Nanobody edits against a Kineococcus MmyB-like protein

The target is the MmyB-like transcription regulator ligand binding domain-containing protein from Kineococcus.

Target sequence: MSDPLEDLARALHEVPAVVHDAYLDVLASNDLARRLTAAFEPGTNIARFTFLNPVVPRSTTTWDQVARTIAGALRAASPARLDDPAFRALVGELAAHSDDFNRAWAAAESQPPTAGFQMDHPVVGPLHLTWVELVVPDSRSGRVLTVWRPDDATTAQRLHALRTARPFP

Starting nanobody, numbered sequentially rather than by an antibody scheme: QVQLAESGGGLVQPGGSLRLSCSASGGTDDINIMGWYRQAPGKQRELVASIIVIPPVRTNYADSVKGRFTISRDNVEKRVYLEMNNLKPEDTAVYYCNAIKGIYGYWGQGTQVTVSS

Modelled complex:
């Protein structure tokens, strides 16, 4: 039986939509999310993509906010996951190999910061987005649907253009 | 623009092996990750294996292929390989090479792998 959050993400066409678990593994994403960034391809771990890819900090206009958001999401999940070897292995890997992760983890607040996201998209130009998390009450899986809302009409128009663009060669 | 060319797909019996190859050309400086995705009919494209090609070099595999598939690279020629062993019918899919430059991904046209008795 298909997962309702994954079905919902695939049915949303106007905004980028991503389903991930508490470990930030991408479980599903809509076409627009995948056109936006490789970080949202199913099977990608968003934290590993962000912190263990040495080019990402240079490529990200709002790096400090993005880093704190992602590290904060993992830190917020940690009380429920302290005894999970997979979670400990993920955090240990990030801490061992990324000074940026360690700084963002240390700076994380008790509630995750909200984040705007700015990028110069190579196909459609500048985008200004705010992510929004949707959670299922009482879910033990920790799965989250995240959508990326355009902050202005120009960004909404650019997302529409990206959604209708032909696949890359 | 990065251009990717896949080869090595084909028809194979269950338990068999294939080796996929992907070459990258055109603006290949600053490629930081290469990998393989697959898409079966009616299903969403999914990651199979990836390799970070900038030190420290790391590989990552989907759980469904761990122990059976191996990704490797040839940095001199900007080429990656996917060795696929002990193939199963559920591995049947179009396999796409992927190269990531910054946060943006480039894709090949795909090569068909069919595992059938």
């Amino acid at each position: 039986m298909s997962d309702p959050l994954e079905d919902l993400a695939r049915a949303l066409h106007e905004v980028p939509a991503v389903v991930h678990d508490a470990y930030l593994d991408v479980l599903a994403s809509n076409d627009l999310a995948r056109r936006l960034t490789a970080a949202f391809e199913p099977g990608t771990n968003i934290a590993r993509f962000t912190f263990l890819n040495p080019v990402v900090p240079r490529s990200t206009t709002t790096w400090d906010q993005v880093a704190r958001t992602i590290a904060g999401a993992l830190r917020a999940a940690s009380p429920a996951r302290l005894d999970d070897p997979a979670f400990r292995a993920l955090v240990g890997e990030l801490a061992a190999h990324s000074d940026d992760f360690n700084r963002a983890w240390a700076a994380a607040e008790s509630q995750p910061p909200t984040a705007g996201f700015q990028m110069d998209h190579p196909v459609v130009g500048p985008l200004h987005l705010t992510w929004v998390e949707l959670v299922v009450p009482d879910s033990r899986s920790g799965r989250v649907l995240t959508v990326w809302r355009p902050d202005d009409a120009t960004t909404a128009q650019r997302l529409h253009a990206l959604r209708t663009a032909r696949p890359f060669p | 623009q990065v251009q990717l060319a896949e080869s090595g797909g084909g028809l194979v019996q269950p338990g068999g092996s294939l080796r996929l190859s992907c070459s990258a050309s055109g603006g290949t400086d600053d490629i930081n990750i290469m990998g393989w995705y697959r898409q079966a009919p009616g299903k969403q494209r999914e990651l199979v294996a990836s390799i970070i090609v900038i030190p420290p070099v790391r590989t990552n595999y989907a759980d469904s292929v761990k122990g059976r598939f191996t990704i490797s690279r040839d940095n001199v020629e900007k080429r990656v390989y996917l060795e696929m062993n002990n193939l199963k019918p559920e591995d049947t899919a179009v396999y796409y090479c992927n190269a990531i430059k910054g946060i943006y991904g480039y894709w090949g046209q795909g090569t068909q792998v069919t595992v059938s008795s």

All structures and binding effects here are computed predictions that only experiments could confirm.

1. What do the CDR3 edits I100Y and Y104R do to the starting nanobody, the first reference? Result: Predicted affinity falls sharply. In the reference, binder I100 rests against target A38 and F49, and binder Y104 against target H121, P122, V123 and F168. The new design cannot be placed reliably. Added bulk at 100 or charge at 104 could disturb these largely nonpolar contacts.

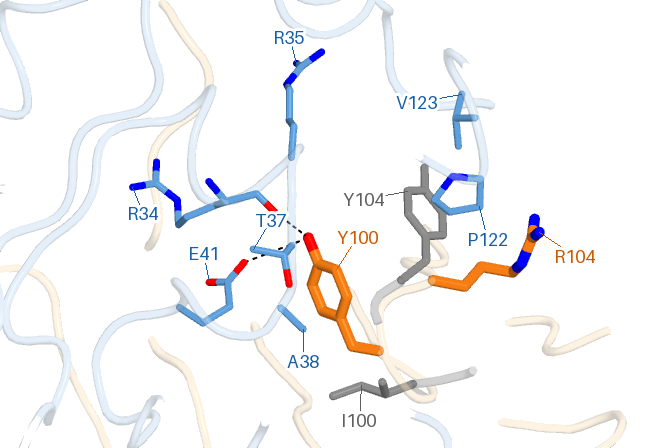
I100Y and Y104R near target A38, E41, P122 and V123, with old side chains gray, new ones orange and target residues blue. Dashes in these pictures mark polar contacts in a single prediction; the text goes by what most predictions agree on, which may be fewer bonds.

2. How does the design fare with N32D in CDR1 and I103T in CDR3? Result: It is a poorer predicted binder. Binder D32 loses the hydrogen bond to target N53. Binder T103 keeps its backbone hydrogen bonds to target T37 and A38 and still meets F49 and V56, but no longer M119. Binder R58 also loses its hydrogen bond to target H97. Either edit could be responsible.

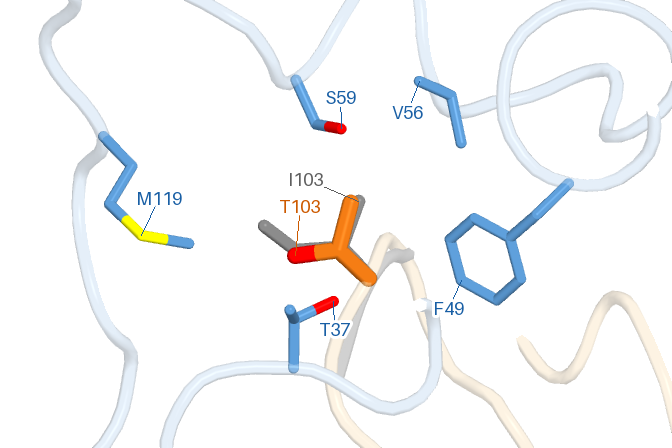
I103T beside target T37, F49, V56 and M119.

3. What happens when CDR3 takes I100S, G102Q and Y104K? Result: The modelled interface deteriorates badly. No dependable pose emerges. Two side chains that lay against target A38, F49 and the P122 patch become polar, while a glycine skimming target V55 and S59 gains bulk. Their effects cannot be separated.

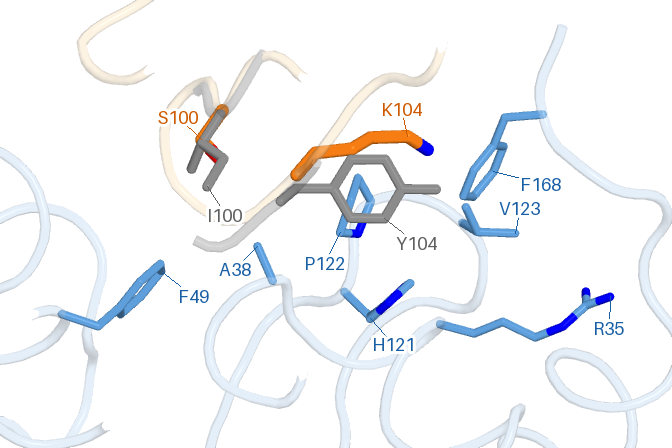
Y104K and I100S laid onto the reference pose, near target A38, F49, P122 and F168.

4. What comes of I33L in CDR1 with R58S in CDR2? Result: The pair brings a predicted loss. In the reference, binder I33 touches target N53, while binder R58 forms a salt bridge with target E93 and a hydrogen bond with H97. Serine cannot keep that salt bridge, but the new pose is uncertain and leucine may share the blame.

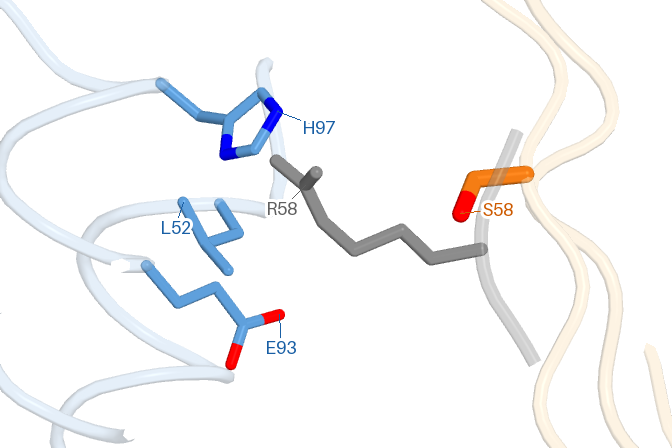
R58S with target L52, E93 and H97.

5. What does Y104S do alone? Result: The design is far inferior by the score. Its binding position becomes unclear once the ring that covered target H121, P122, V123 and F168 is gone. This single edit suggests that the patch needs more nonpolar surface than serine offers.

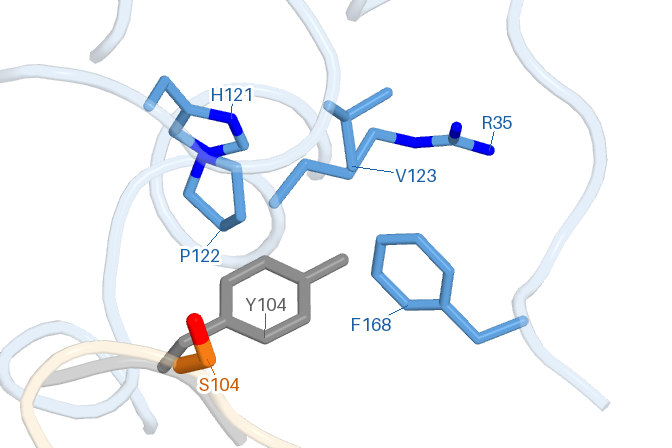
Y104S superimposed on the reference pose, beside target H121, P122, V123 and F168.

6. How do N32L, I33L and Y104T act together? Result: Predicted affinity falls steeply. There is no trustworthy pose, but leucine at binder 32 cannot make a side-chain hydrogen bond to target N53. Threonine at 104 is small and polar, so it plausibly shares serine's difficulty in covering target P122 and its neighbours.

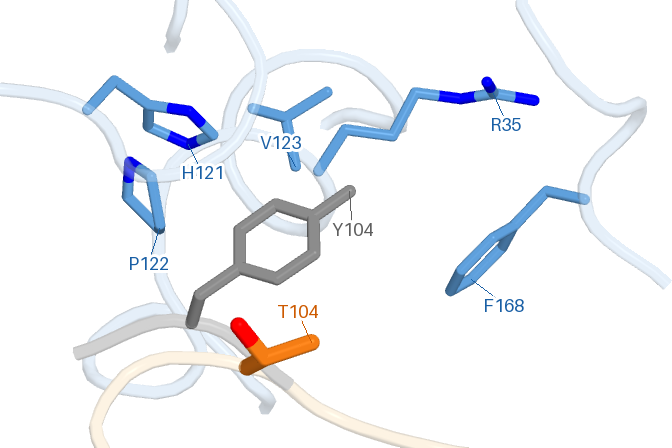
Y104T next to target H121, P122, V123 and F168.

7. What follows from pairing I100Y with G102I? Result: This is a much poorer predicted binder. Both edits enlarge CDR3 residues close to the target, one at A38 and F49, the other near V55 and S59. Crowding is a possible cause, though the complex is too uncertain to show it.

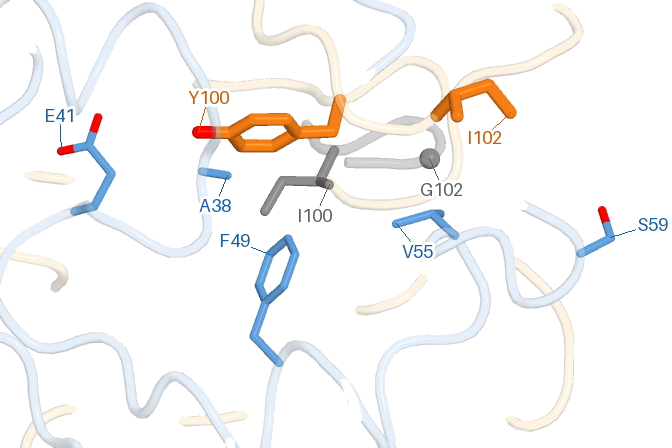
I100Y and G102I among target A38, F49, V55 and S59.

8. What is the effect of G102P by itself? Result: The predicted loss is large. Binder G102 only grazes the target, and the new design has no settled pose, so contacts explain little. Proline restricts the backbone and removes its amide hydrogen, which may keep neighbouring binder I103 from bonding to target T37 and A38.

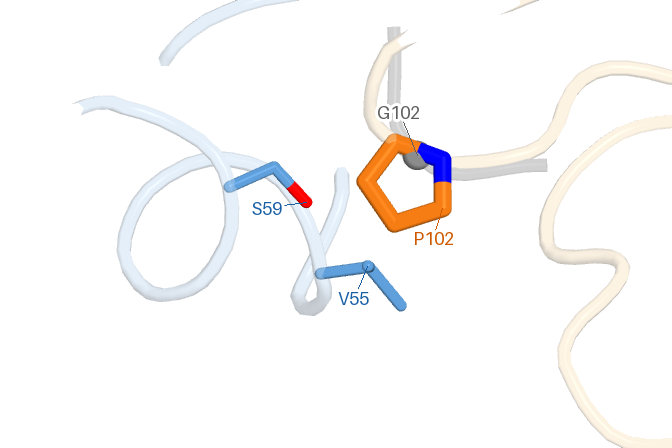
G102P laid onto the reference pose, near target V55 and S59.

9. How does P55W in CDR2 combine with G102N? Result: Predicted affinity is about unchanged, and neither edit is kept. Binder W55 finds no lasting partner, where proline only brushed target P54. Binder N102 reaches target S59, so glycine is not the only residue that fits here. Elsewhere, binder Y104 trades target V123 for M119, while binder I33 and I103 lose target N53 and M119 respectively. These changes may cancel.

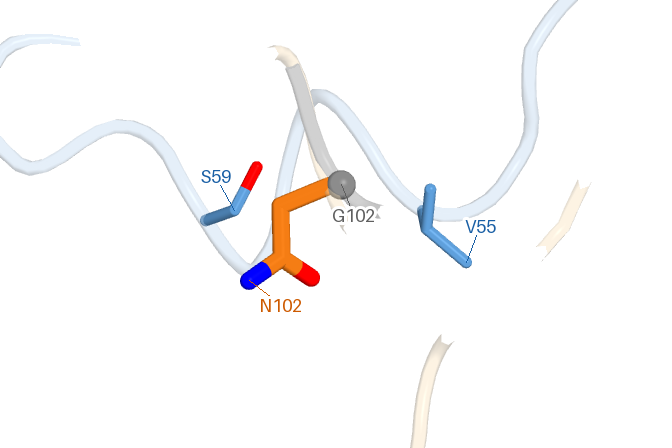
G102N beside target V55 and S59.

10. What do N32E, G102A and Y104K bring? Result: The modelled interface deteriorates severely. The nanobody cannot be positioned with confidence. Lysine puts a charge where tyrosine covered the target's P122 patch, a likely contributor, although the other edits could also disturb the fit around target N53 and V55.

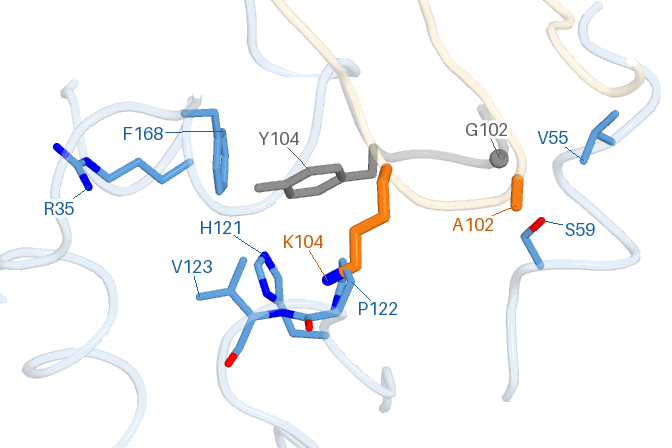
Y104K and G102A overlaid on the reference pose, with target V55, S59, P122 and F168.

11. What happens with I33E and I103V? Result: Predicted affinity rises, and this design becomes the reference. Binder E33 hydrogen-bonds to target N53, which isoleucine merely touched. Binder V103 loses target M119 but retains the backbone bonds to T37 and A38 and the contacts with F49 and V56. A carboxylate suits an asparagine's amide, so the new bond may explain the gain, though neither edit is tested alone.

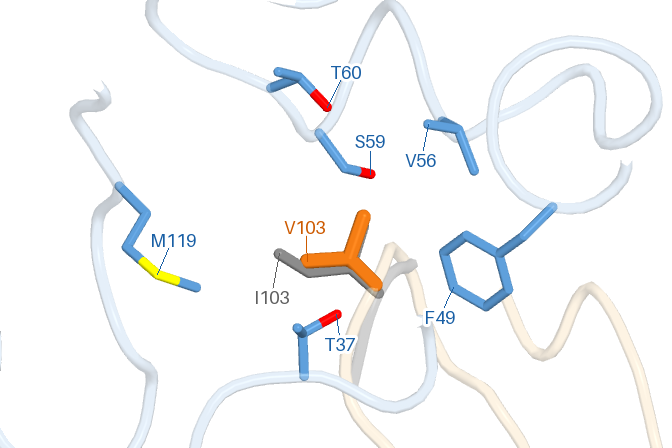
I103V with target T37, F49, V56 and M119.

12. How does the single edit V103W fare? Result: The design is a better predicted binder and takes over as the reference. Binder W103 preserves valine's contacts, extends to target A39, T50, S59 and V66, and hydrogen-bonds to T60. The pocket apparently has room for a large ring with a polar NH. Elsewhere, the backbone of binder G102 bonds to target N53. Binder D30 replaces N32 against target V55 and forms a salt bridge with the target's R58.

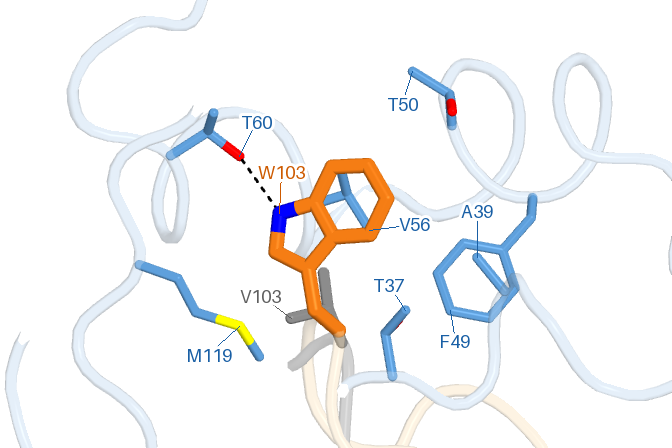
V103W among target A39, F49, T50, V56 and T60.

13. What do G102L and Y104N do on either side of binder W103? Result: They bring a heavy predicted loss. In the reference, binder G102 bonds to target N53 through its backbone, and binder Y104 covers target H121, P122 and V123. No reliable pose remains. Asparagine probably suits that patch poorly, and leucine may crowd the loop.

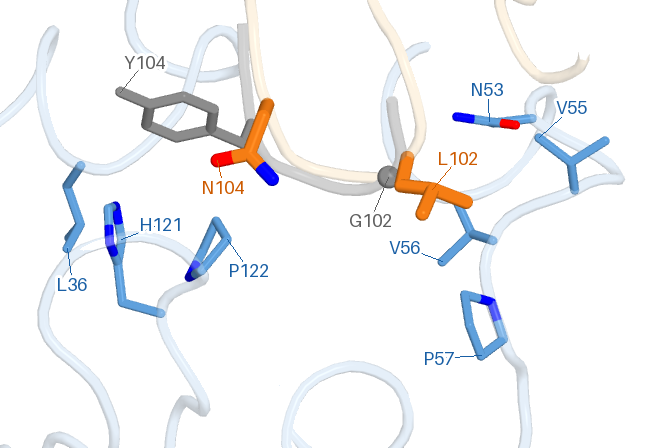
Y104N and G102L near target N53, V55, H121 and P122.

14. How does CDR3 respond to Y104F, G105D and Y106L? Result: By the score, the design is far inferior. Binder F104 meets target M119, H121 and P122, while binder D105 and L106 settle against target A38 and P122, previously only grazed from these positions. However, the pose shifts: binder framework residues Y37 and W107 leave target E41, and binder G102 loses its bond to target N53. Repulsion between the new aspartate and target E41 is one possible cause.

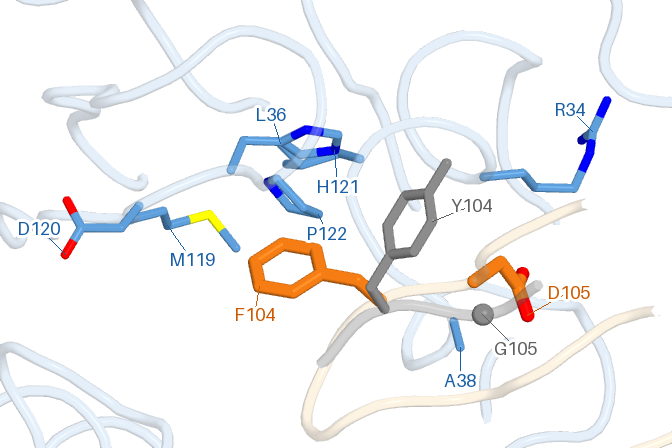
Y104F and G105D beside target A38, M119, H121 and P122.

15. What comes of D30G and N32W in CDR1, together with G105R? Result: The modelled interface improves, and all three edits enter the reference. Binder N32 touched only target N53, whereas W32 spreads over target R48, F49, L52, N53 and P54 and hydrogen-bonds to the L52 backbone. Binder R105 forms a salt bridge with target E41 as binder R45 and Y37 let go of it. Binder P56 gains target L52, E93 and H97. Together these seem to outweigh losing binder D30's contacts with target V55 and R58, but no single edit can be credited.

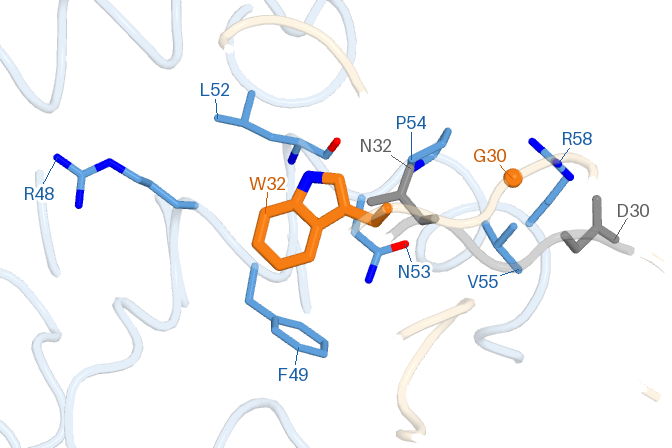
N32W and D30G with target R48, F49, L52, N53, P54 and R58.

16. What does reversing a charge with R105E do? Result: Predicted affinity falls a long way. Binder E105 lies against target A38 and E41, so a salt bridge gives way to neighbouring negative charges. Binder R45 regains its bridge to target E41, but binder W32 loses target R48 and L52. This isolated edit points to an electrostatic penalty, consistent with the earlier design containing G105D.

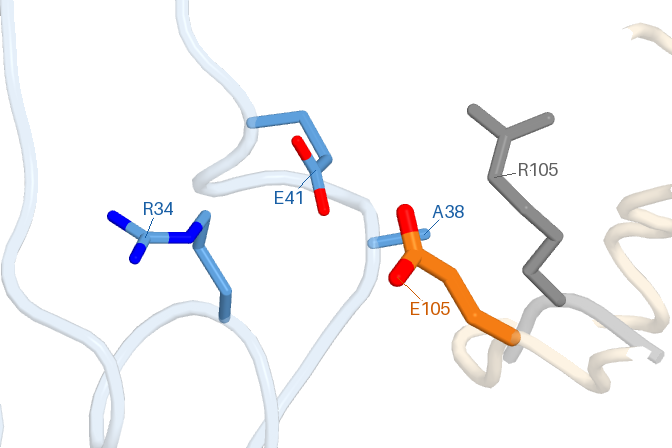
R105E near target R34, A38 and E41.

17. How do R58V and Y104L fare as a pair? Result: They give a predicted gain and are carried into the reference. Binder V58 touches target E93 without the former salt bridge, but also removes a positive charge near target R48. Binder L104 keeps only target P122, giving up M119, H121 and a hydrogen bond to the D120 backbone. The pose shifts, with binder Y37 meeting target E41 and bonding to the target P42 backbone, and binder R45 bridging to E41 again. Reduced repulsion and closer framework contact may explain the gain, while leucine keeps position 104 nonpolar.

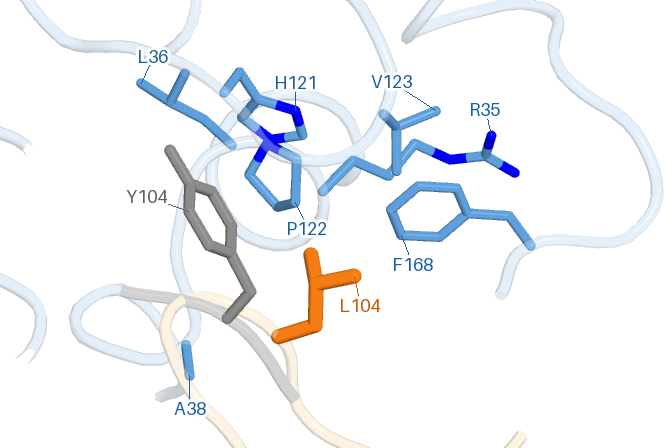
Y104L with target H121, P122, V123 and F168.

18. What happens with G102N, R105T and Y106H? Result: The design is a far poorer predicted binder. In the reference, binder R105 lies along target A38 and E41 and hydrogen-bonds to T44 and the A38 backbone. Binder G102 bonds to target N53, and binder Y106 touches target P169. Threonine probably lacks arginine's reach, but without a credible new pose the cause stays open.

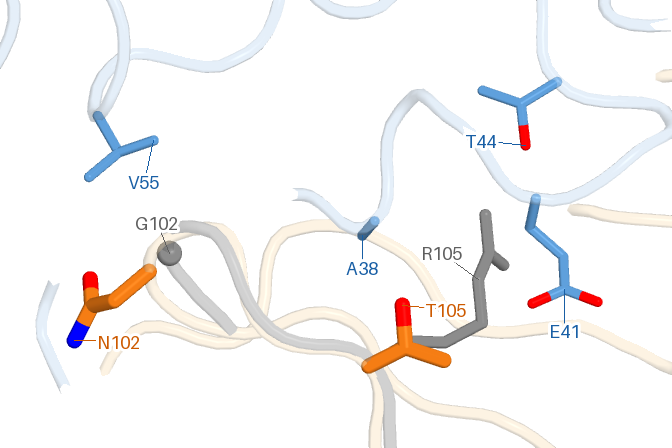
R105T and G102N laid onto the reference pose, near target A38, E41, T44 and V55.

Design 17 is the best overall, a far better predicted binder than the start, with a confidently modelled interface. It carries D30G, N32W, I33E, R58V, I103W, Y104L and G105R.

Final sequence: QVQLAESGGGLVQPGGSLRLSCSASGGTDGIWEMGWYRQAPGKQRELVASIIVIPPVVTNYADSVKGRFTISRDNVEKRVYLEMNNLKPEDTAVYYCNAIKGWLRYWGQGTQVTVSS

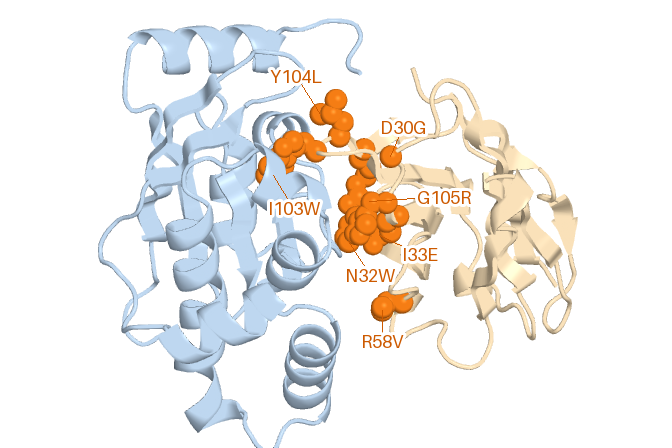
The whole final complex, with the target pale blue, the binder pale orange and side chains that differ from the start as orange spheres.

What does this target want from a binder? The predictions favor an interface centred on CDR3. At binder 103 they favor tryptophan, which fills the pocket around target F49 and V56 while its backbone pairs with target A38. They also favor a sizeable nonpolar residue at 104, tyrosine or leucine, against target P122, and arginine at 105 beside target E41 and T44. Binder I100 stays against target A38 and F49, and binder G102 offers its backbone to target N53, although asparagine at 102 is tolerated in one combination.

Outside CDR3, the favored design has tryptophan at 32 against target L52 to P54, glutamate at 33 and valine at 58, each introduced alongside other edits and so less certain individually. Binder framework residues Y37, R45 and W107 gather around target E41. The predictions most clearly disfavor proline at 102, serine at 104 and glutamate at 105. Combined edits extend that caution, less firmly, to other small polar or charged residues at 104, aspartate at 105, bulky nonpolar residues at 102, and tyrosine or serine at 100.